Side-chain recognition between a minibinder and a HotDog domain protein

The target is a HotDog ACOT-type domain-containing protein from Acidobacteriota bacterium.

Target sequence: MANTGRDQRQMQESYVQMTQLVMPNDTNPYGTLSGGRLMHWIDIAGGISATRHSRQLVVTAAIDHIDFHAPIPEGYIVVLEALVTCSGRSSMEVKVDVAGEDPVTGKTSHTTTARLVYVAVENGVPVEVPDLIPTTPDEEATHERALYRRELRTEERGKAES

Starting binder sequence: SNAEELQAALERAFREFLRDRYATADRVSEHNAAHPDRRQVLSGRLDIDLTPVIDPRSGREILELSSSSVIRVVPAPPN

Co-folded model of the target and the binder:
């Protein structure tokens, strides 16, 4: 609810859905979506999500491991959904879920989840972002899990937030 | 200005980090397609530091941006 009495933004405002079609020039020699192309789409979706939360220029500061466990064939639809799940002073963690969709049957299957950290910048310097406000029980649970993961990391947060 | 120089340095670091990630993502995704029982995961980090330095042209203290990045590929955790 309340935070610092300053800018707040609801988690839902950071929601992004991006839909792509795997074209022949998006594929690797095996006829499936290349990892680099998918990573580019993930970066775009995550960046837009972080921009909607901060209304600032954002840069990717980290990726918390990405598991490419389900290849997506040429001609499939790719749906990417991004959401800011927690924020620090200038940083935002964004979760991007990727699903492949069979264009004939409409059947979808989850293919990967990426978690990225973005930092809001202005004139090359990190700047403060609004407090993140979850508004449903599911959003609250997502937020709490993200905070817990952040607390478990042993690295200092100073460099990411300076 | 120093602000413009910091912005340019930041953009350069970001572009290099992106390029390294995309190339690595290509390799990891191809590996995982060929070896689904031995999947790899990709993670990465871009570190940005602002350090006070003496500008040799003016003698004044300014901020210098330095950066480093790491891309890691490790075995996927057990299911």

All structures and binding effects described here are computed predictions, not experimental measurements.

The first step, Phe17→Leu, changes a residue in the binder's first helix that only grazes target Thr60. The mutation is predicted to impair binding severely, and the starting design remains the parent sequence. The variant cannot be placed reliably on the target. So faint a contact does not explain the loss, though the ring may support the binder's own fold.

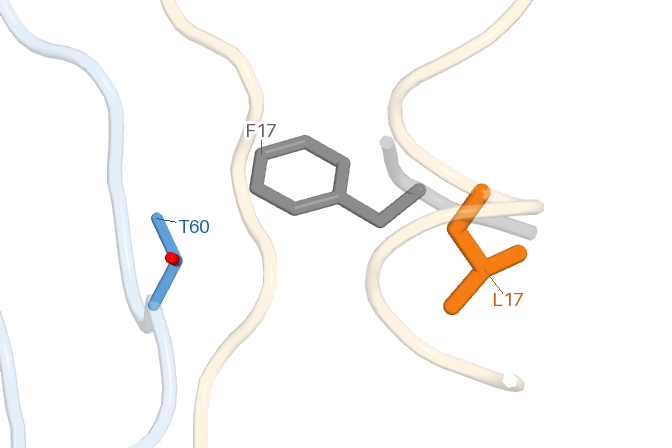
Phe17→Leu beside target Thr60, with the old side chain gray, the new one orange and target residues blue. Throughout, dashed lines are the polar contacts of just the one model drawn; the discussion ignores those that don't recur across predictions.

Ala3→Val enlarges a residue near the start of that helix, just within reach of target Asn123. Predicted binding is essentially unchanged, and alanine stays. Valine rests against Asn123, but a nonpolar touch on this polar loop residue probably offers little.

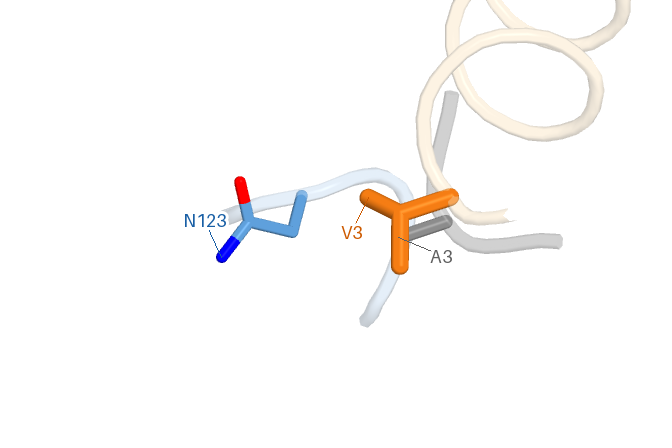
Ala3→Val beside target Asn123.

At the helix's other end, Ala33→Gln replaces a methyl group that brushes target Pro71. This variant is expected to be a much stronger binder and becomes the parent sequence. Glutamine lies against target Tyr30 and Pro71 and hydrogen-bonds to Thr32. Its length apparently spans a gap, delivering an amide to a polar partner.

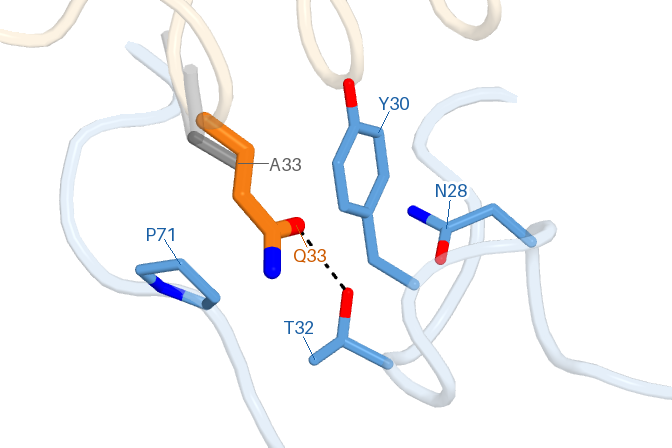
Ala33→Gln among target Asn28, Tyr30, Thr32 and Pro71.

Ala25→Gln makes the same exchange at a helical position nestled against target Gly35, Met39 and Phe68. It is predicted to impair binding greatly and is dropped. No dependable bound arrangement emerges. The helix probably approaches the target so closely here that glutamine has no room.

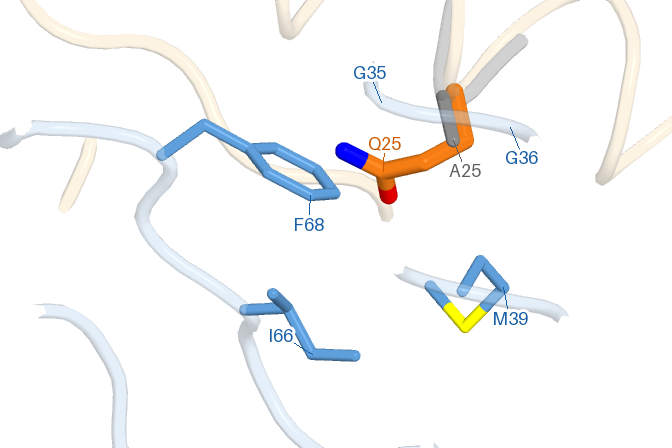
Ala25→Gln laid onto the parent's pose, with target Gly35, Gly36, Met39, Ile66 and Phe68.

In the binder loop after the helix, Arg39→Glu reverses the charge of a residue that forms a salt bridge with target Asp67 and leans on His69. A far weaker binder is expected, so arginine is retained. Glutamate touches and hydrogen-bonds to His69, but the salt bridge disappears, as do contacts of binder Leu10 and Val41 with target Gly124 and Ile66, respectively. Repulsion from Asp67 likely adds to the cost.

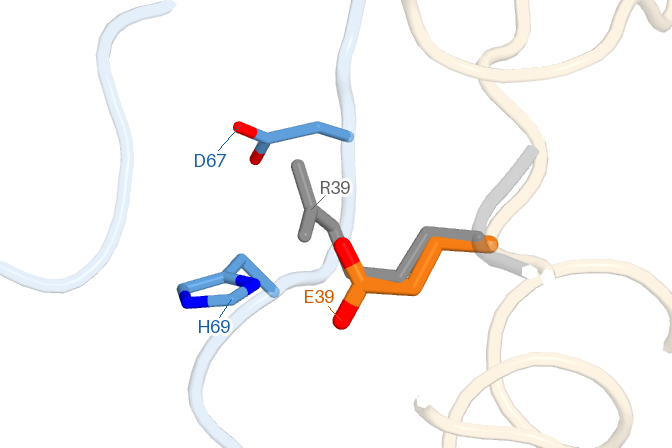
Arg39→Glu beside target Asp67 and His69.

Asp47→Arg alters a residue on the binder's first strand that pairs with target Arg157 in a salt bridge. The mutation is predicted to impair binding and is not kept. The arginine finds no lasting partner, plausibly because like charges repel. Helix contacts also shift: some form, but binder Arg21 and Tyr22 lose their polar links to target Asp43.

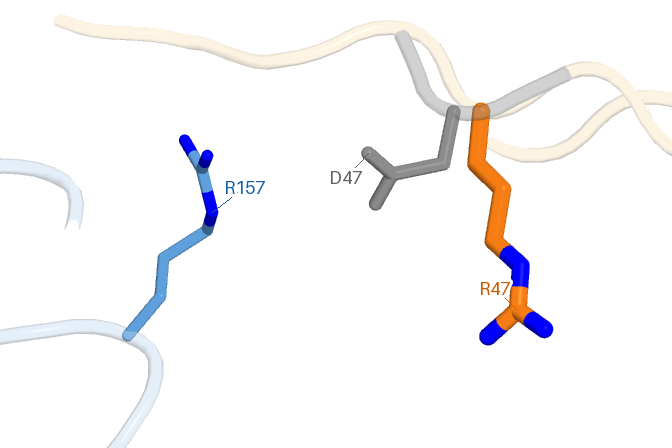
Asp47→Arg beside target Arg157.

Tyr22→Phe removes the hydroxyl from a helix residue that sits against target Met39 and His40 and hydrogen-bonds to Asp43. The variant is expected to be a weaker binder, leaving tyrosine in place. Phenylalanine preserves both ring contacts, which points to the missing hydrogen bond as the cause.

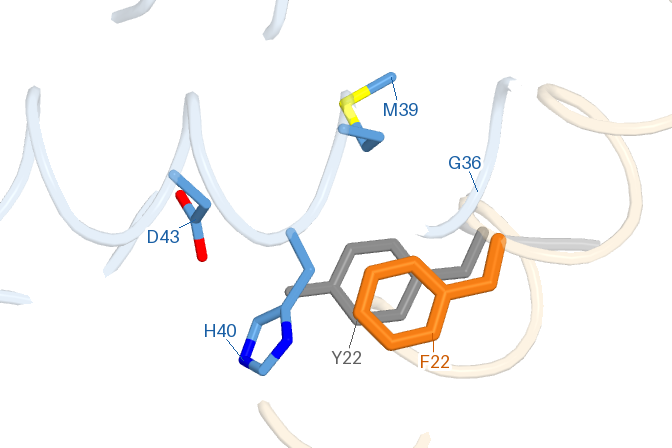
Tyr22→Phe among target Gly36, Met39, His40 and Asp43.

Gln33→Ser shortens the binder side chain that reaches target Tyr30, Thr32 and Pro71. This is predicted to impair binding, and the parent sequence keeps glutamine. Serine merely skims Pro71, as alanine did. Polarity alone seems insufficient without the length to reach the target loops.

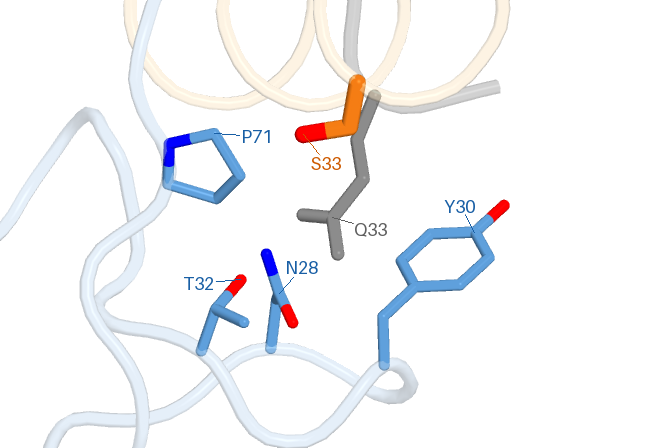
Gln33→Ser among target Asn28, Tyr30, Thr32 and Pro71.

Ser29→Asp introduces a charge where the binder helix hydrogen-bonds to the backbone of target Gly35 and touches Phe68. Binding is expected to stay about level, and serine is retained. Aspartate keeps the backbone bond, adds one to target Asn28 and rests on Gly35 instead of Phe68, while binder Arg21 gains a hydrogen bond to target Thr60. Either small polar residue appears able to serve here.

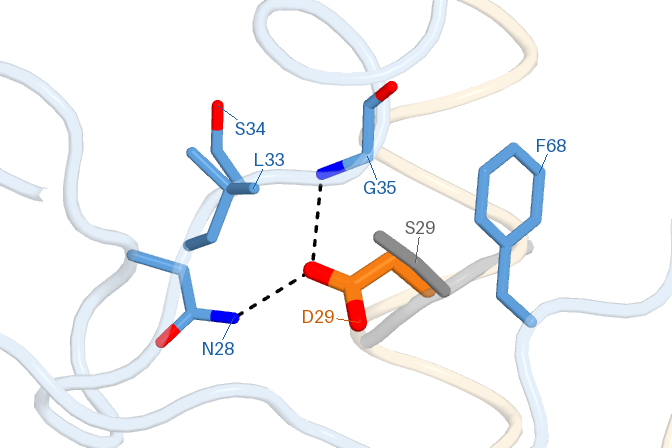
Ser29→Asp among target Asn28, Leu33, Ser34, Gly35 and Phe68.

Leu10→Tyr places an aromatic ring where the early part of the helix meets target Val121 and Gly124. The expected result is a weaker binder, so leucine stays. Tyrosine touches the same two residues. Elsewhere, binder Phe17 and Leu42 gain contacts, while Ser43 parts from target His65. These shifts give no clear explanation, although the larger, more polar ring may fit less comfortably.

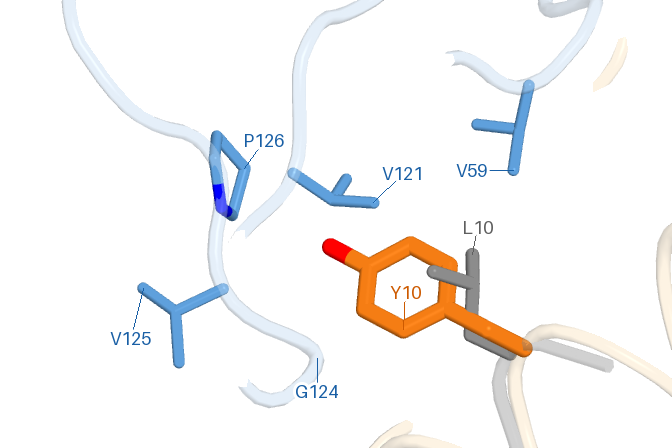
Leu10→Tyr among target Val59, Val121, Gly124, Val125 and Pro126.

The next step, Glu30→Tyr, changes a binder helix residue lying against the target's Asn28 and Tyr30. It is predicted to impair binding sharply and is set aside. The variant's position on the target is uncertain, so no new contacts can be trusted. A rigid ring might crowd this target loop.

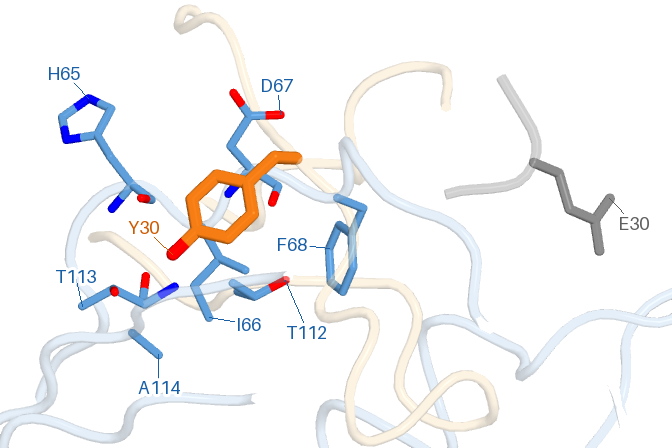
Glu30→Tyr laid onto the parent's pose, with target His65 to Phe68 and Thr112 to Ala114.

Ser29→Leu puts a nonpolar group in place of the binder hydroxyl that bonds to target Gly35 beside Phe68. This variant is expected to be a weaker binder and is not carried forward. Leucine touches both residues but cannot make the hydrogen bond, and binder Phe14 and Ser43 each lose a contact. Since serine and aspartate both bond to the Gly35 backbone and fare alike, that interaction probably matters.

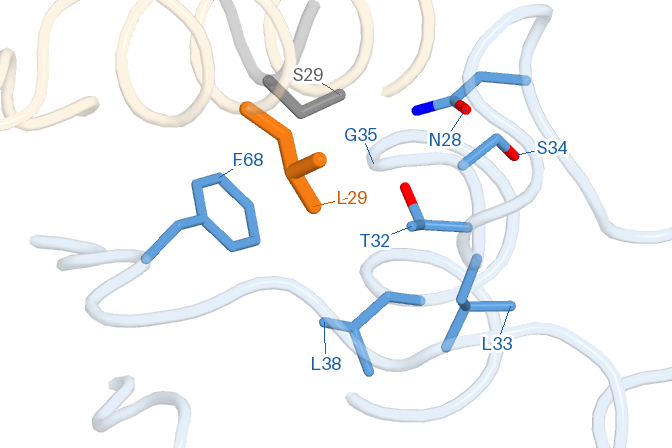
Ser29→Leu among target residues including Asn28, Ser34, Gly35 and Phe68.

Arg21→Leu replaces a helix residue that forms a salt bridge with target Asp43 and lies along Thr60 and Ile63. The mutation is predicted to improve binding and joins Gln33 in the parent sequence. Leucine settles against target Met39 and Ile63. Binder Leu42 also gains contact with target Ile66, although binder Val28 and Leu46 lose some packing. A hydrophobic side chain likely suits this patch well enough to outweigh the salt bridge, which carries the cost of stripping water from charged groups.

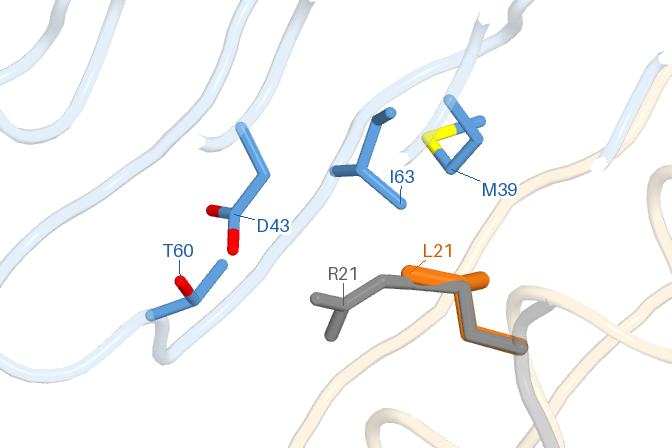
Arg21→Leu among target Met39, Asp43, Thr60 and Ile63.

Gln7→His changes a helix residue that, in the current parent, only brushes target Asn123 and Gly124. No appreciable change in binding is predicted, and glutamine remains. Histidine makes similarly faint contact with target Leu57 and Gly124, suggesting that neither side chain contributes much. Binder Ser29 loses its bond to target Gly35 without evident cost, so that bond may not always be essential.

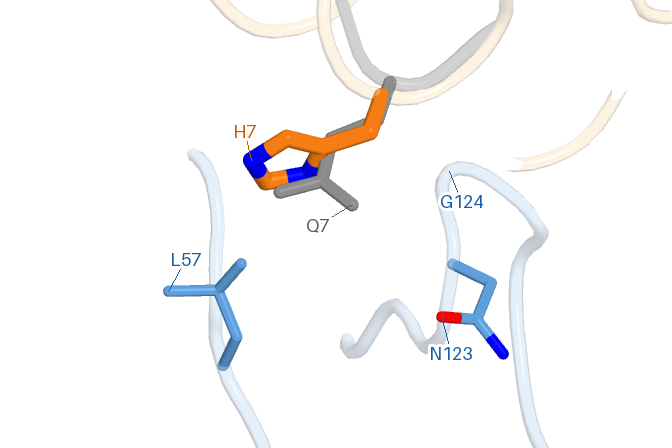
Gln7→His near target Leu57, Asn123 and Gly124.

Phe14→Val trims a helix residue that covers Val59 and Thr60 on a target strand. The variant is expected to be a stronger binder and is adopted. Valine keeps the Val59 contact, while binder Leu18 now meets Thr60. The smaller side chain may let the helix seat more snugly.

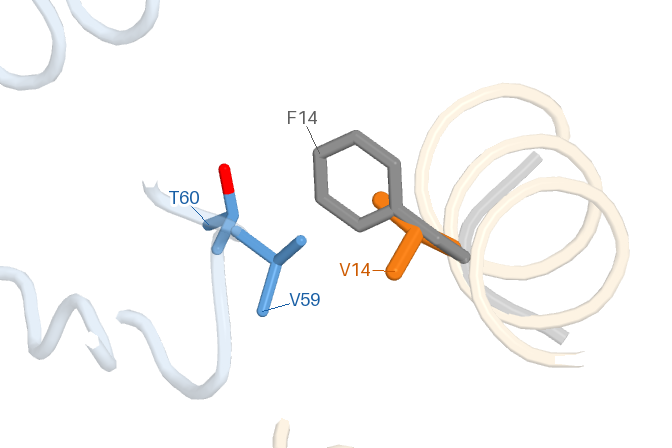
Phe14→Val beside target Val59 and Thr60.

The best design overall carries Phe14→Val + Arg21→Leu + Ala33→Gln. It is expected to be a much stronger binder than the starting design, and its interface is modelled with confidence.

Final binder sequence: SNAEELQAALERAVREFLRDLYATADRVSEHNQAHPDRRQVLSGRLDIDLTPVIDPRSGREILELSSSSVIRVVPAPPN

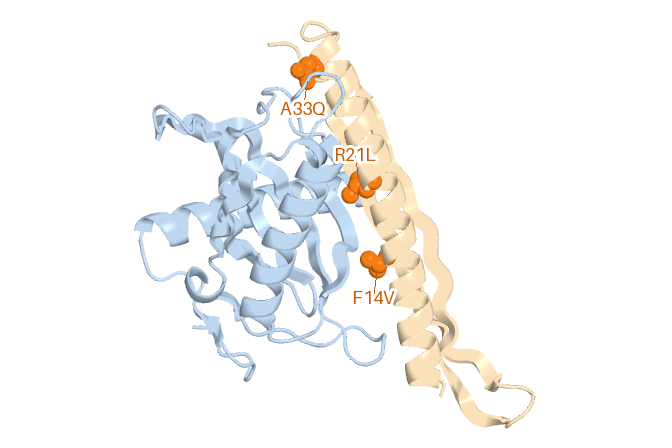
The final complex, with the target pale blue, the binder pale orange and the changed side chains Val14, Leu21 and Gln33 as orange spheres.

For this target, the predictions favor a binder helix with compact aliphatic side chains facing the nonpolar surface: Leu10 and Val14 against target Val59, Leu21 against target Met39 and Ile63, and little Ala25 beside target Gly35. They favor polar groups that reach a specific partner: binder Tyr22 to target Asp43, serine or aspartate at position 29 to the target's Gly35 backbone, and the long Gln33 to target Thr32. Alongside the helix, binder Leu42, Gly44 and Leu46 pair with the target through backbone hydrogen bonds.

The predictions also favor keeping binder Arg39 positive opposite target Asp67, and aspartate over arginine at position 47, although the latter's salt bridge is absent from the final model. They disfavor added bulk at binder position 25, tyrosine at 10 or 30, leucine at 29, a short side chain at 33, removal of the Tyr22 hydroxyl, and exchanging Phe17 for leucine, however lightly that ring seems to touch the target.